Interviewer: What surface does this nanobody cover on its target, the bacterial cell division protein ZapA?

Designer: A largely helical one, mixing charged side chains with hydrophobic patches. Every structure and binding effect here is computed rather than measured.

Interviewer: The target sequence is: MAKINKVEVEIFGNTYTIRGDEDPKYIKEVAEYVDKEMRQITERIPNLSTDKVAILVALNIADEFFKMKEFISKKIAFLVKKIDEELKEPG

The starting nanobody is: QVQLVESGGGLVQAGGSLRLSCAASGFPIILGDSAWYRQAPGKEREWVAAILGLEGSTRYADSVKGRFTISRDNAKNTVYLQMNSLKPEDTAVYYCNVERKRLYLGYIDYWGQGTQVTVSA

Numbering runs sequentially along each chain, without an antibody scheme. Take I108F, in the nanobody's CDR3 loop. The start has no reliable placement, so the isoleucine's contacts are unknown. Does the change leave binding unchanged?

Designer: No, predicted binding goes up. F108 lies against the target's Q40 and R44, probably because a flat ring suits their long side chains. This becomes the working design.

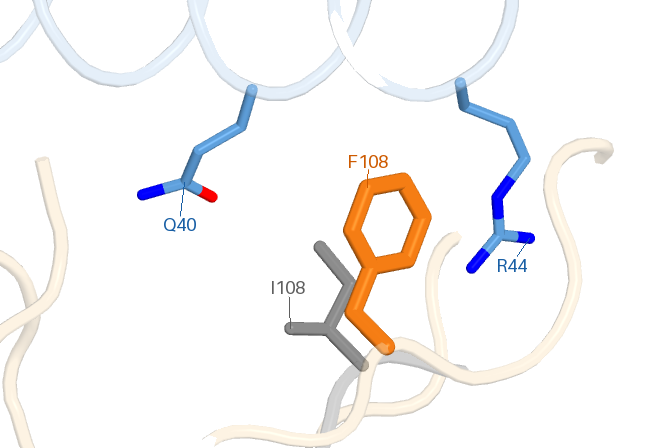
I108F beside target Q40 and R44, with the old side chain gray, the new one orange and target residues blue. Here and below, any dashes link polar atoms that lie close in one sampled model; a bond that most other predictions lack is treated as absent in the text.

Interviewer: In CDR3, L105 touches target I41 and I45, F108 touches Q40 and R44, and the backbones of L105 and Y107 hydrogen-bond to R44. Does L105V+Y107V+F108Y gain or lose affinity?

Designer: Neither; predicted affinity is conserved, so the working design stays. The backbone bonds survive, V105 also touches R44, and Y108 bonds to the target's Q40 backbone. The essential contacts seem preserved.

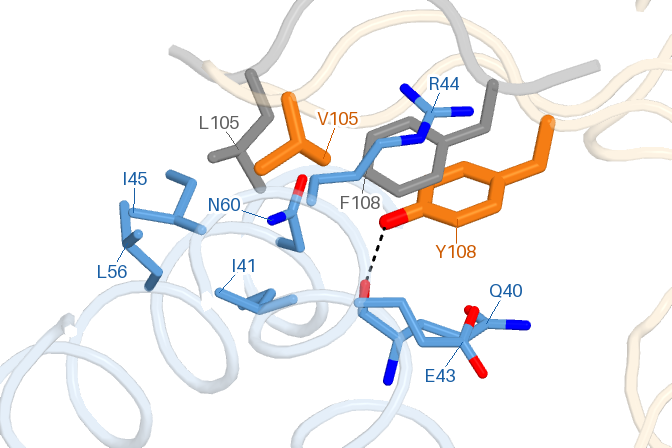
L105V and F108Y near target Q40, I41, R44 and I45.

Interviewer: CDR3's R100 forms salt bridges with target E37 and E64. Say whether R100H raises binding.

Designer: It doesn't; modelled binding is flat, and arginine stays. H100 hydrogen-bonds to E64, which may make up for the lost bridges.

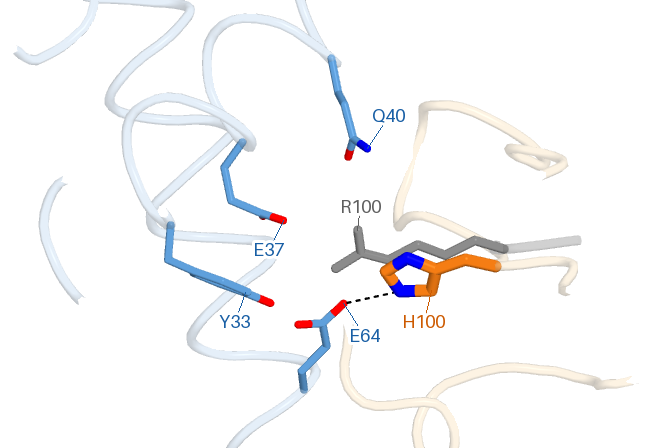
R100H near target E37 and E64.

Interviewer: G26 in CDR1 grazes target K36, L54 in CDR2 rests against M68 and F71, and R100 has its bridges. What's the likely effect of G26W+L54I+R100N?

Designer: Likely a large loss in binding, so it is dropped. The nanobody can no longer be placed reliably, and no contacts tell us which change is responsible.

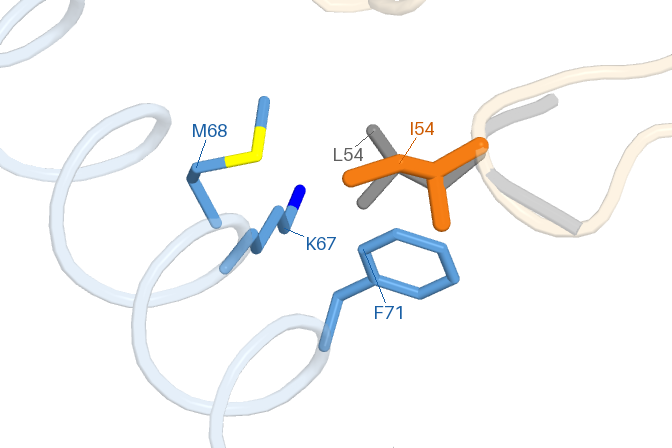
L54I, laid onto the earlier design's pose, near target K67, M68 and F71.

Interviewer: In CDR1, P28 touches target Y33 and I29 has no stable partner; L105 still meets I41, R44 and I45. Is P28N+I29L+L105V tolerated without loss of affinity?

Designer: Yes, with predicted affinity about unchanged; it isn't adopted. N28 touches M68, L29 finds no partner, and V105 touches I41 and R44. Elsewhere, the binder's Y104 meets L56 while its R102 loses a bridge to E64. Gains and losses may cancel.

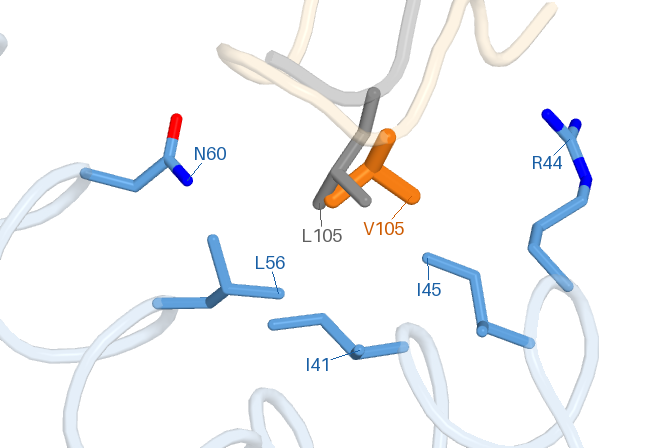
L105V near target I41, R44 and I45.

Interviewer: CDR1's L31 touches target E64, CDR3's Y104 brushes L59, and L105 sits as before. Does L31F+Y104G+L105V leave binding unchanged?

Designer: No, computed binding goes up, and all three enter the working design. F31 spans E64 and M68, G104 skims I45 and L56, and V105 touches I41, R44 and I45, though the binder's R102 loses N60 and E64. Broader hydrophobic contact may help, but no change is isolated.

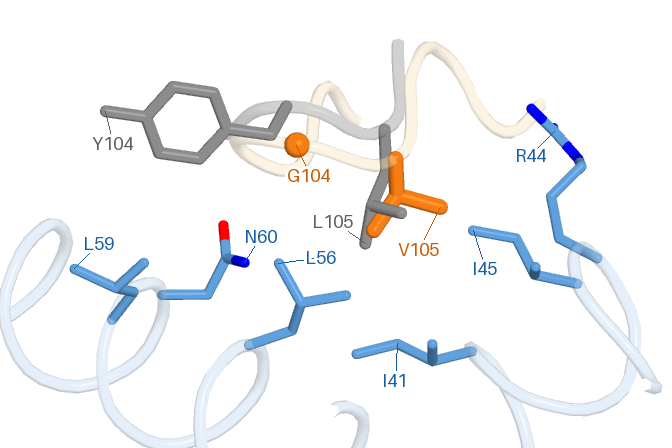
L105V and Y104G near target I41, R44, I45 and L56.

Interviewer: In CDR3, E99 has no stable partner, while L103 touches target D63 and bonds to N60 through its backbone. Explain whether E99K+L103I gains or loses affinity.

Designer: It gains predicted affinity, and both are kept. I103 retains those contacts and adds L59; K99 touches nothing consistently. Better hydrophobic fit could explain it, as could more positive charge facing an acidic surface.

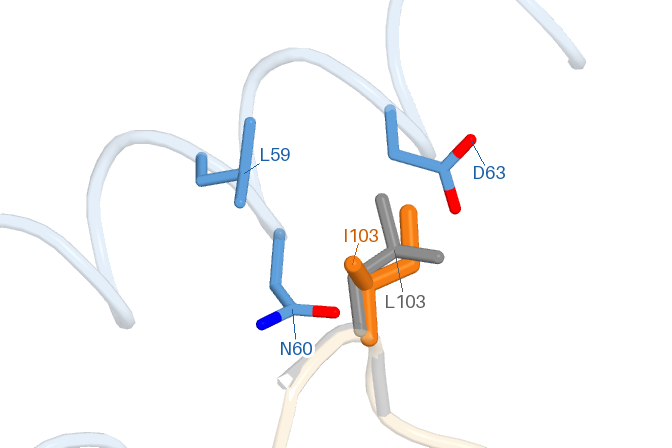
L103I near target L59, N60 and D63.

Interviewer: CDR1's F27 grazes target E37, while CDR3's R102 forms a salt bridge with E37 and touches N60. Say whether F27Y+R102E raises binding.

Designer: It doesn't; it lowers predicted binding sharply and is discarded. Y27 brushes E64, E102 puts negative charge beside E37, and the binder's R100 loses its E64 bridge. Repulsion is the likely cause, though F27Y may contribute.

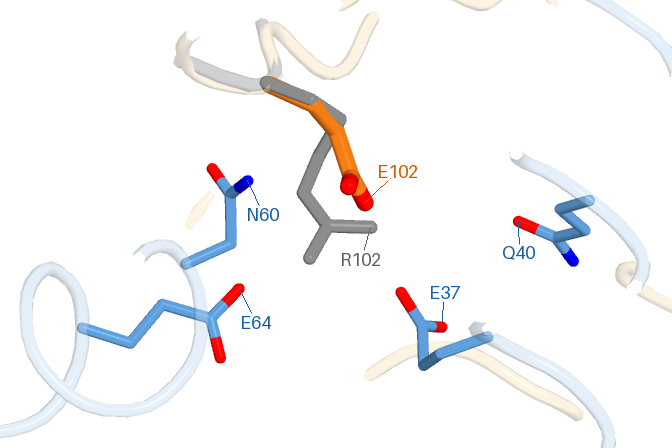
R102E near target E37, N60 and E64.

Interviewer: Y107 bonds to target R44 through its backbone. What's the likely effect of Y107V alone?

Designer: Likely no real change, so tyrosine stays. Valine makes the same bond, suggesting the ring matters little here.

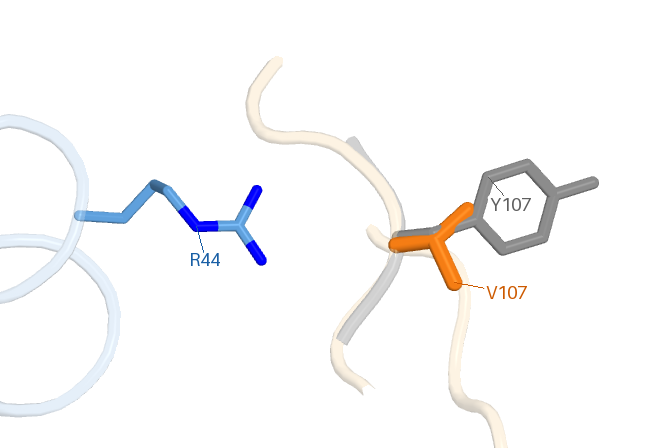
Y107V beside target R44.

Interviewer: CDR1's I30 leans on target M68. Is I30L tolerated without loss of affinity?

Designer: Yes, predicted affinity holds level, and isoleucine stays. Leucine also touches M68, presumably offering a similar hydrophobic surface.

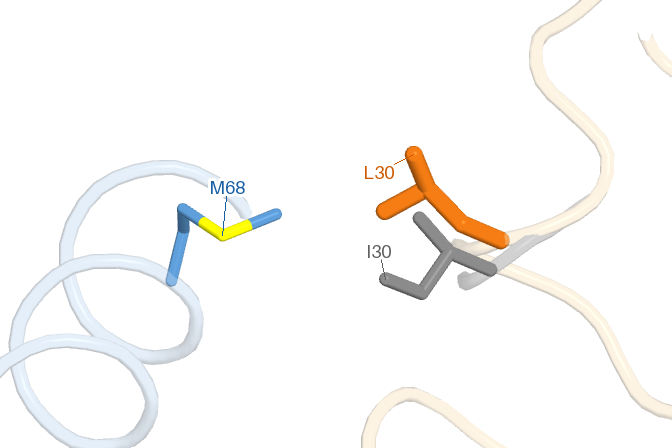
I30L beside target M68.

Interviewer: I103 touches target L59 and D63 and bonds to N60, while F108 covers Q40 and R44. Does I103Y+F108L leave binding unchanged?

Designer: No, modelled binding falls steeply, and both are dropped. The new residues keep the same partners, so contacts don't explain it. Tyrosine may be too bulky, or leucine a poor substitute for the ring.

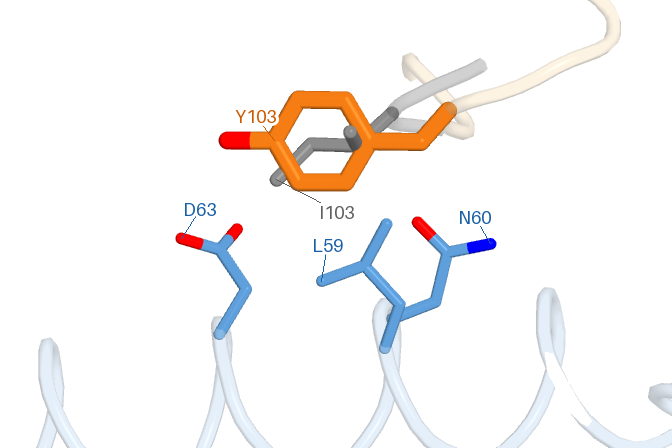
I103Y near target L59, N60 and D63.

Interviewer: CDR1's G32 makes no lasting target contact. Does G32A gain or lose affinity?

Designer: It gains predicted affinity and joins the working design. Alanine has no stable partner either, but the binder's R102 regains its bridge to target E64. Perhaps the less flexible residue steadies the loops.

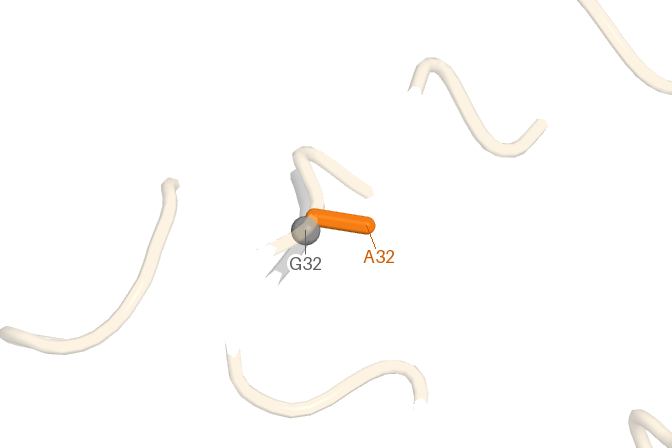
G32A, with no target residue close enough to be drawn.

Interviewer: G104 skims target I45 and L56, and V105 nestles against I41, R44 and I45. Say whether G104Y+V105E raises binding.

Designer: It doesn't; predicted binding drops heavily, and neither is kept. Y104 touches I45 and L56, but E105 retains only I45. The binder's Y107 also loses its R44 bond, and F108 loses Q40. Earlier designs accommodated tyrosine at 104, so I suspect the charge on a hydrophobic patch.

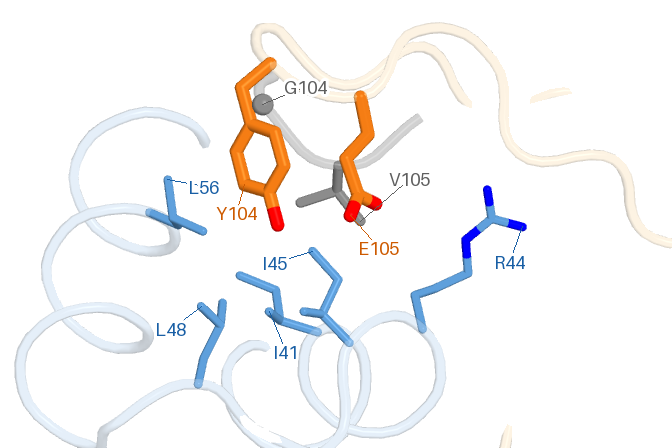
V105E and G104Y near target I41, R44, I45 and L56.

Interviewer: I30 now only brushes target M68, CDR2's E55 touches F71, and Y107 has its backbone bond to R44. What's the likely effect of I30S+E55L+Y107F?

Designer: Likely a loss in binding, so the working design stands. L55 and F107 keep their contacts, while S30 has none that persists. Losing hydrophobic bulk at 30 could matter, but the changes aren't separated.

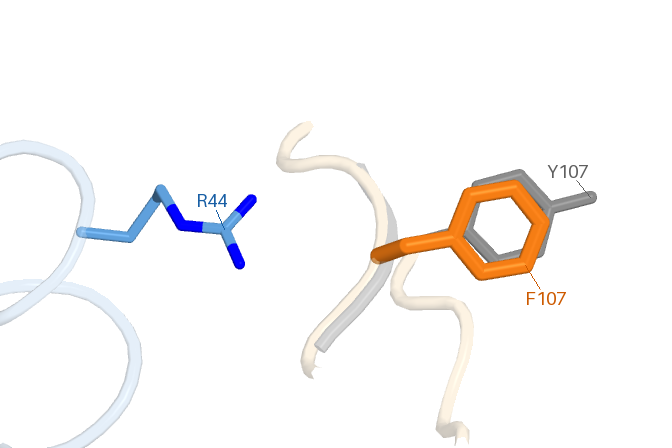
Y107F beside target R44.

Interviewer: F31 lies across target E64 and M68. Is F31Y tolerated without loss of affinity?

Designer: Yes, with computed affinity about the same; phenylalanine stays. Tyrosine keeps both contacts and hydrogen-bonds to E64's backbone, a gain perhaps offset by the water its hydroxyl gives up.

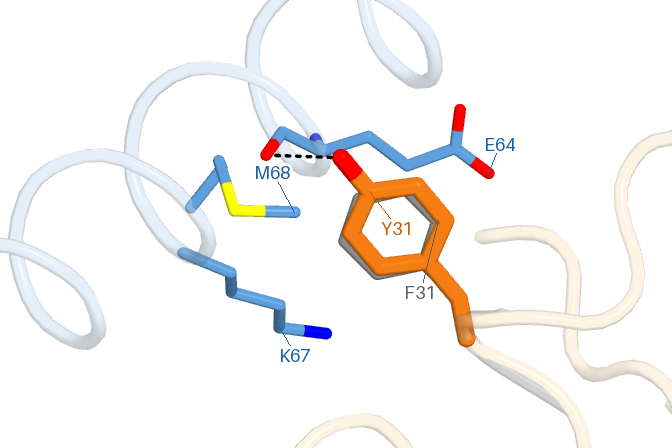
F31Y near target E64, K67 and M68.

Interviewer: F31 sits as before, while in CDR3, G106 grazes target R44 and Y110 grazes Q40. Does F31Y+G106R+Y110H leave binding unchanged?

Designer: No, predicted binding goes far down, and it is set aside. Y31 keeps E64 and M68, but R106 and H110 find no stable partners. Since F31Y alone is neutral, suspicion falls on those two. Arginine might distort the loop or be repelled by R44.

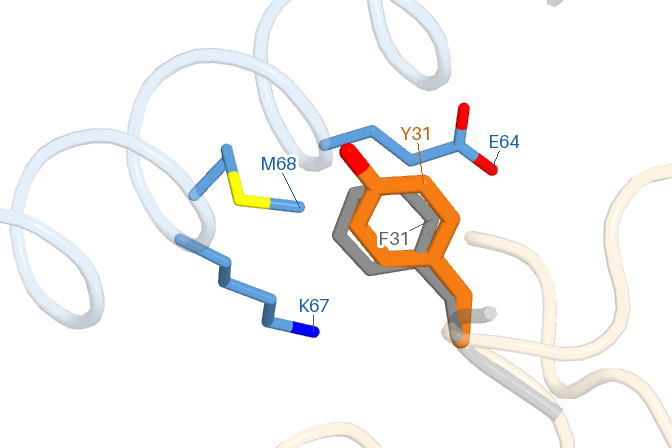
F31Y beside target E64, K67 and M68.

Interviewer: Which design comes out best overall?

Designer: The one carrying L31F+G32A+E99K+L103I+Y104G+L105V+I108F. It is predicted to bind far better than the start, with moderate confidence in the interface.

Its sequence is: QVQLVESGGGLVQAGGSLRLSCAASGFPIIFADSAWYRQAPGKEREWVAAILGLEGSTRYADSVKGRFTISRDNAKNTVYLQMNSLKPEDTAVYYCNVKRKRIGVGYFDYWGQGTQVTVSA

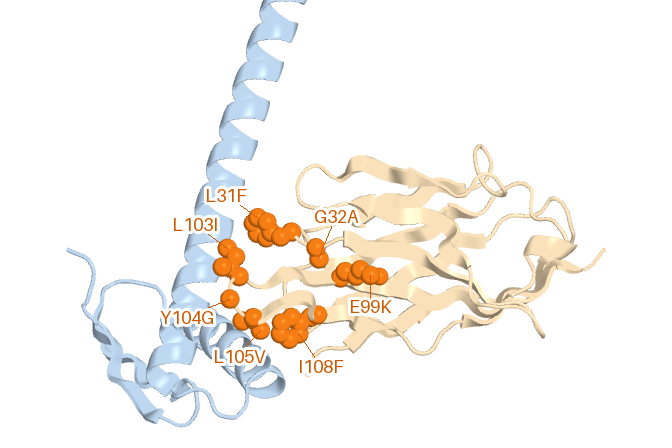
The final complex, with the target pale blue, the binder pale orange and side chains that differ from the start as orange spheres.

Interviewer: What does this target want from a binder?

Designer: The predictions favor an aromatic ring at binder position 108 against target Q40 and R44, a compact hydrophobic residue at 105 against I41 and I45, and isoleucine at 103 against L59. Backbone bonds from 103 to N60 and from 107 to R44 help hold CDR3, with latitude in the side chain at 107. Arginines at 100 and 102 complement target E37 and E64, though histidine serves at 100.

Outside CDR3, they favor a ring at 31 over E64 and M68, leucine at 54 against M68 and F71, isoleucine or leucine at 30, and alanine over glycine at 32.

Above all, they argue against acidic residues at 102 and 105. Tyrosine at 103, leucine at 108 and arginine at 106 are also suspect, though each of these warnings rests on changes made in combination.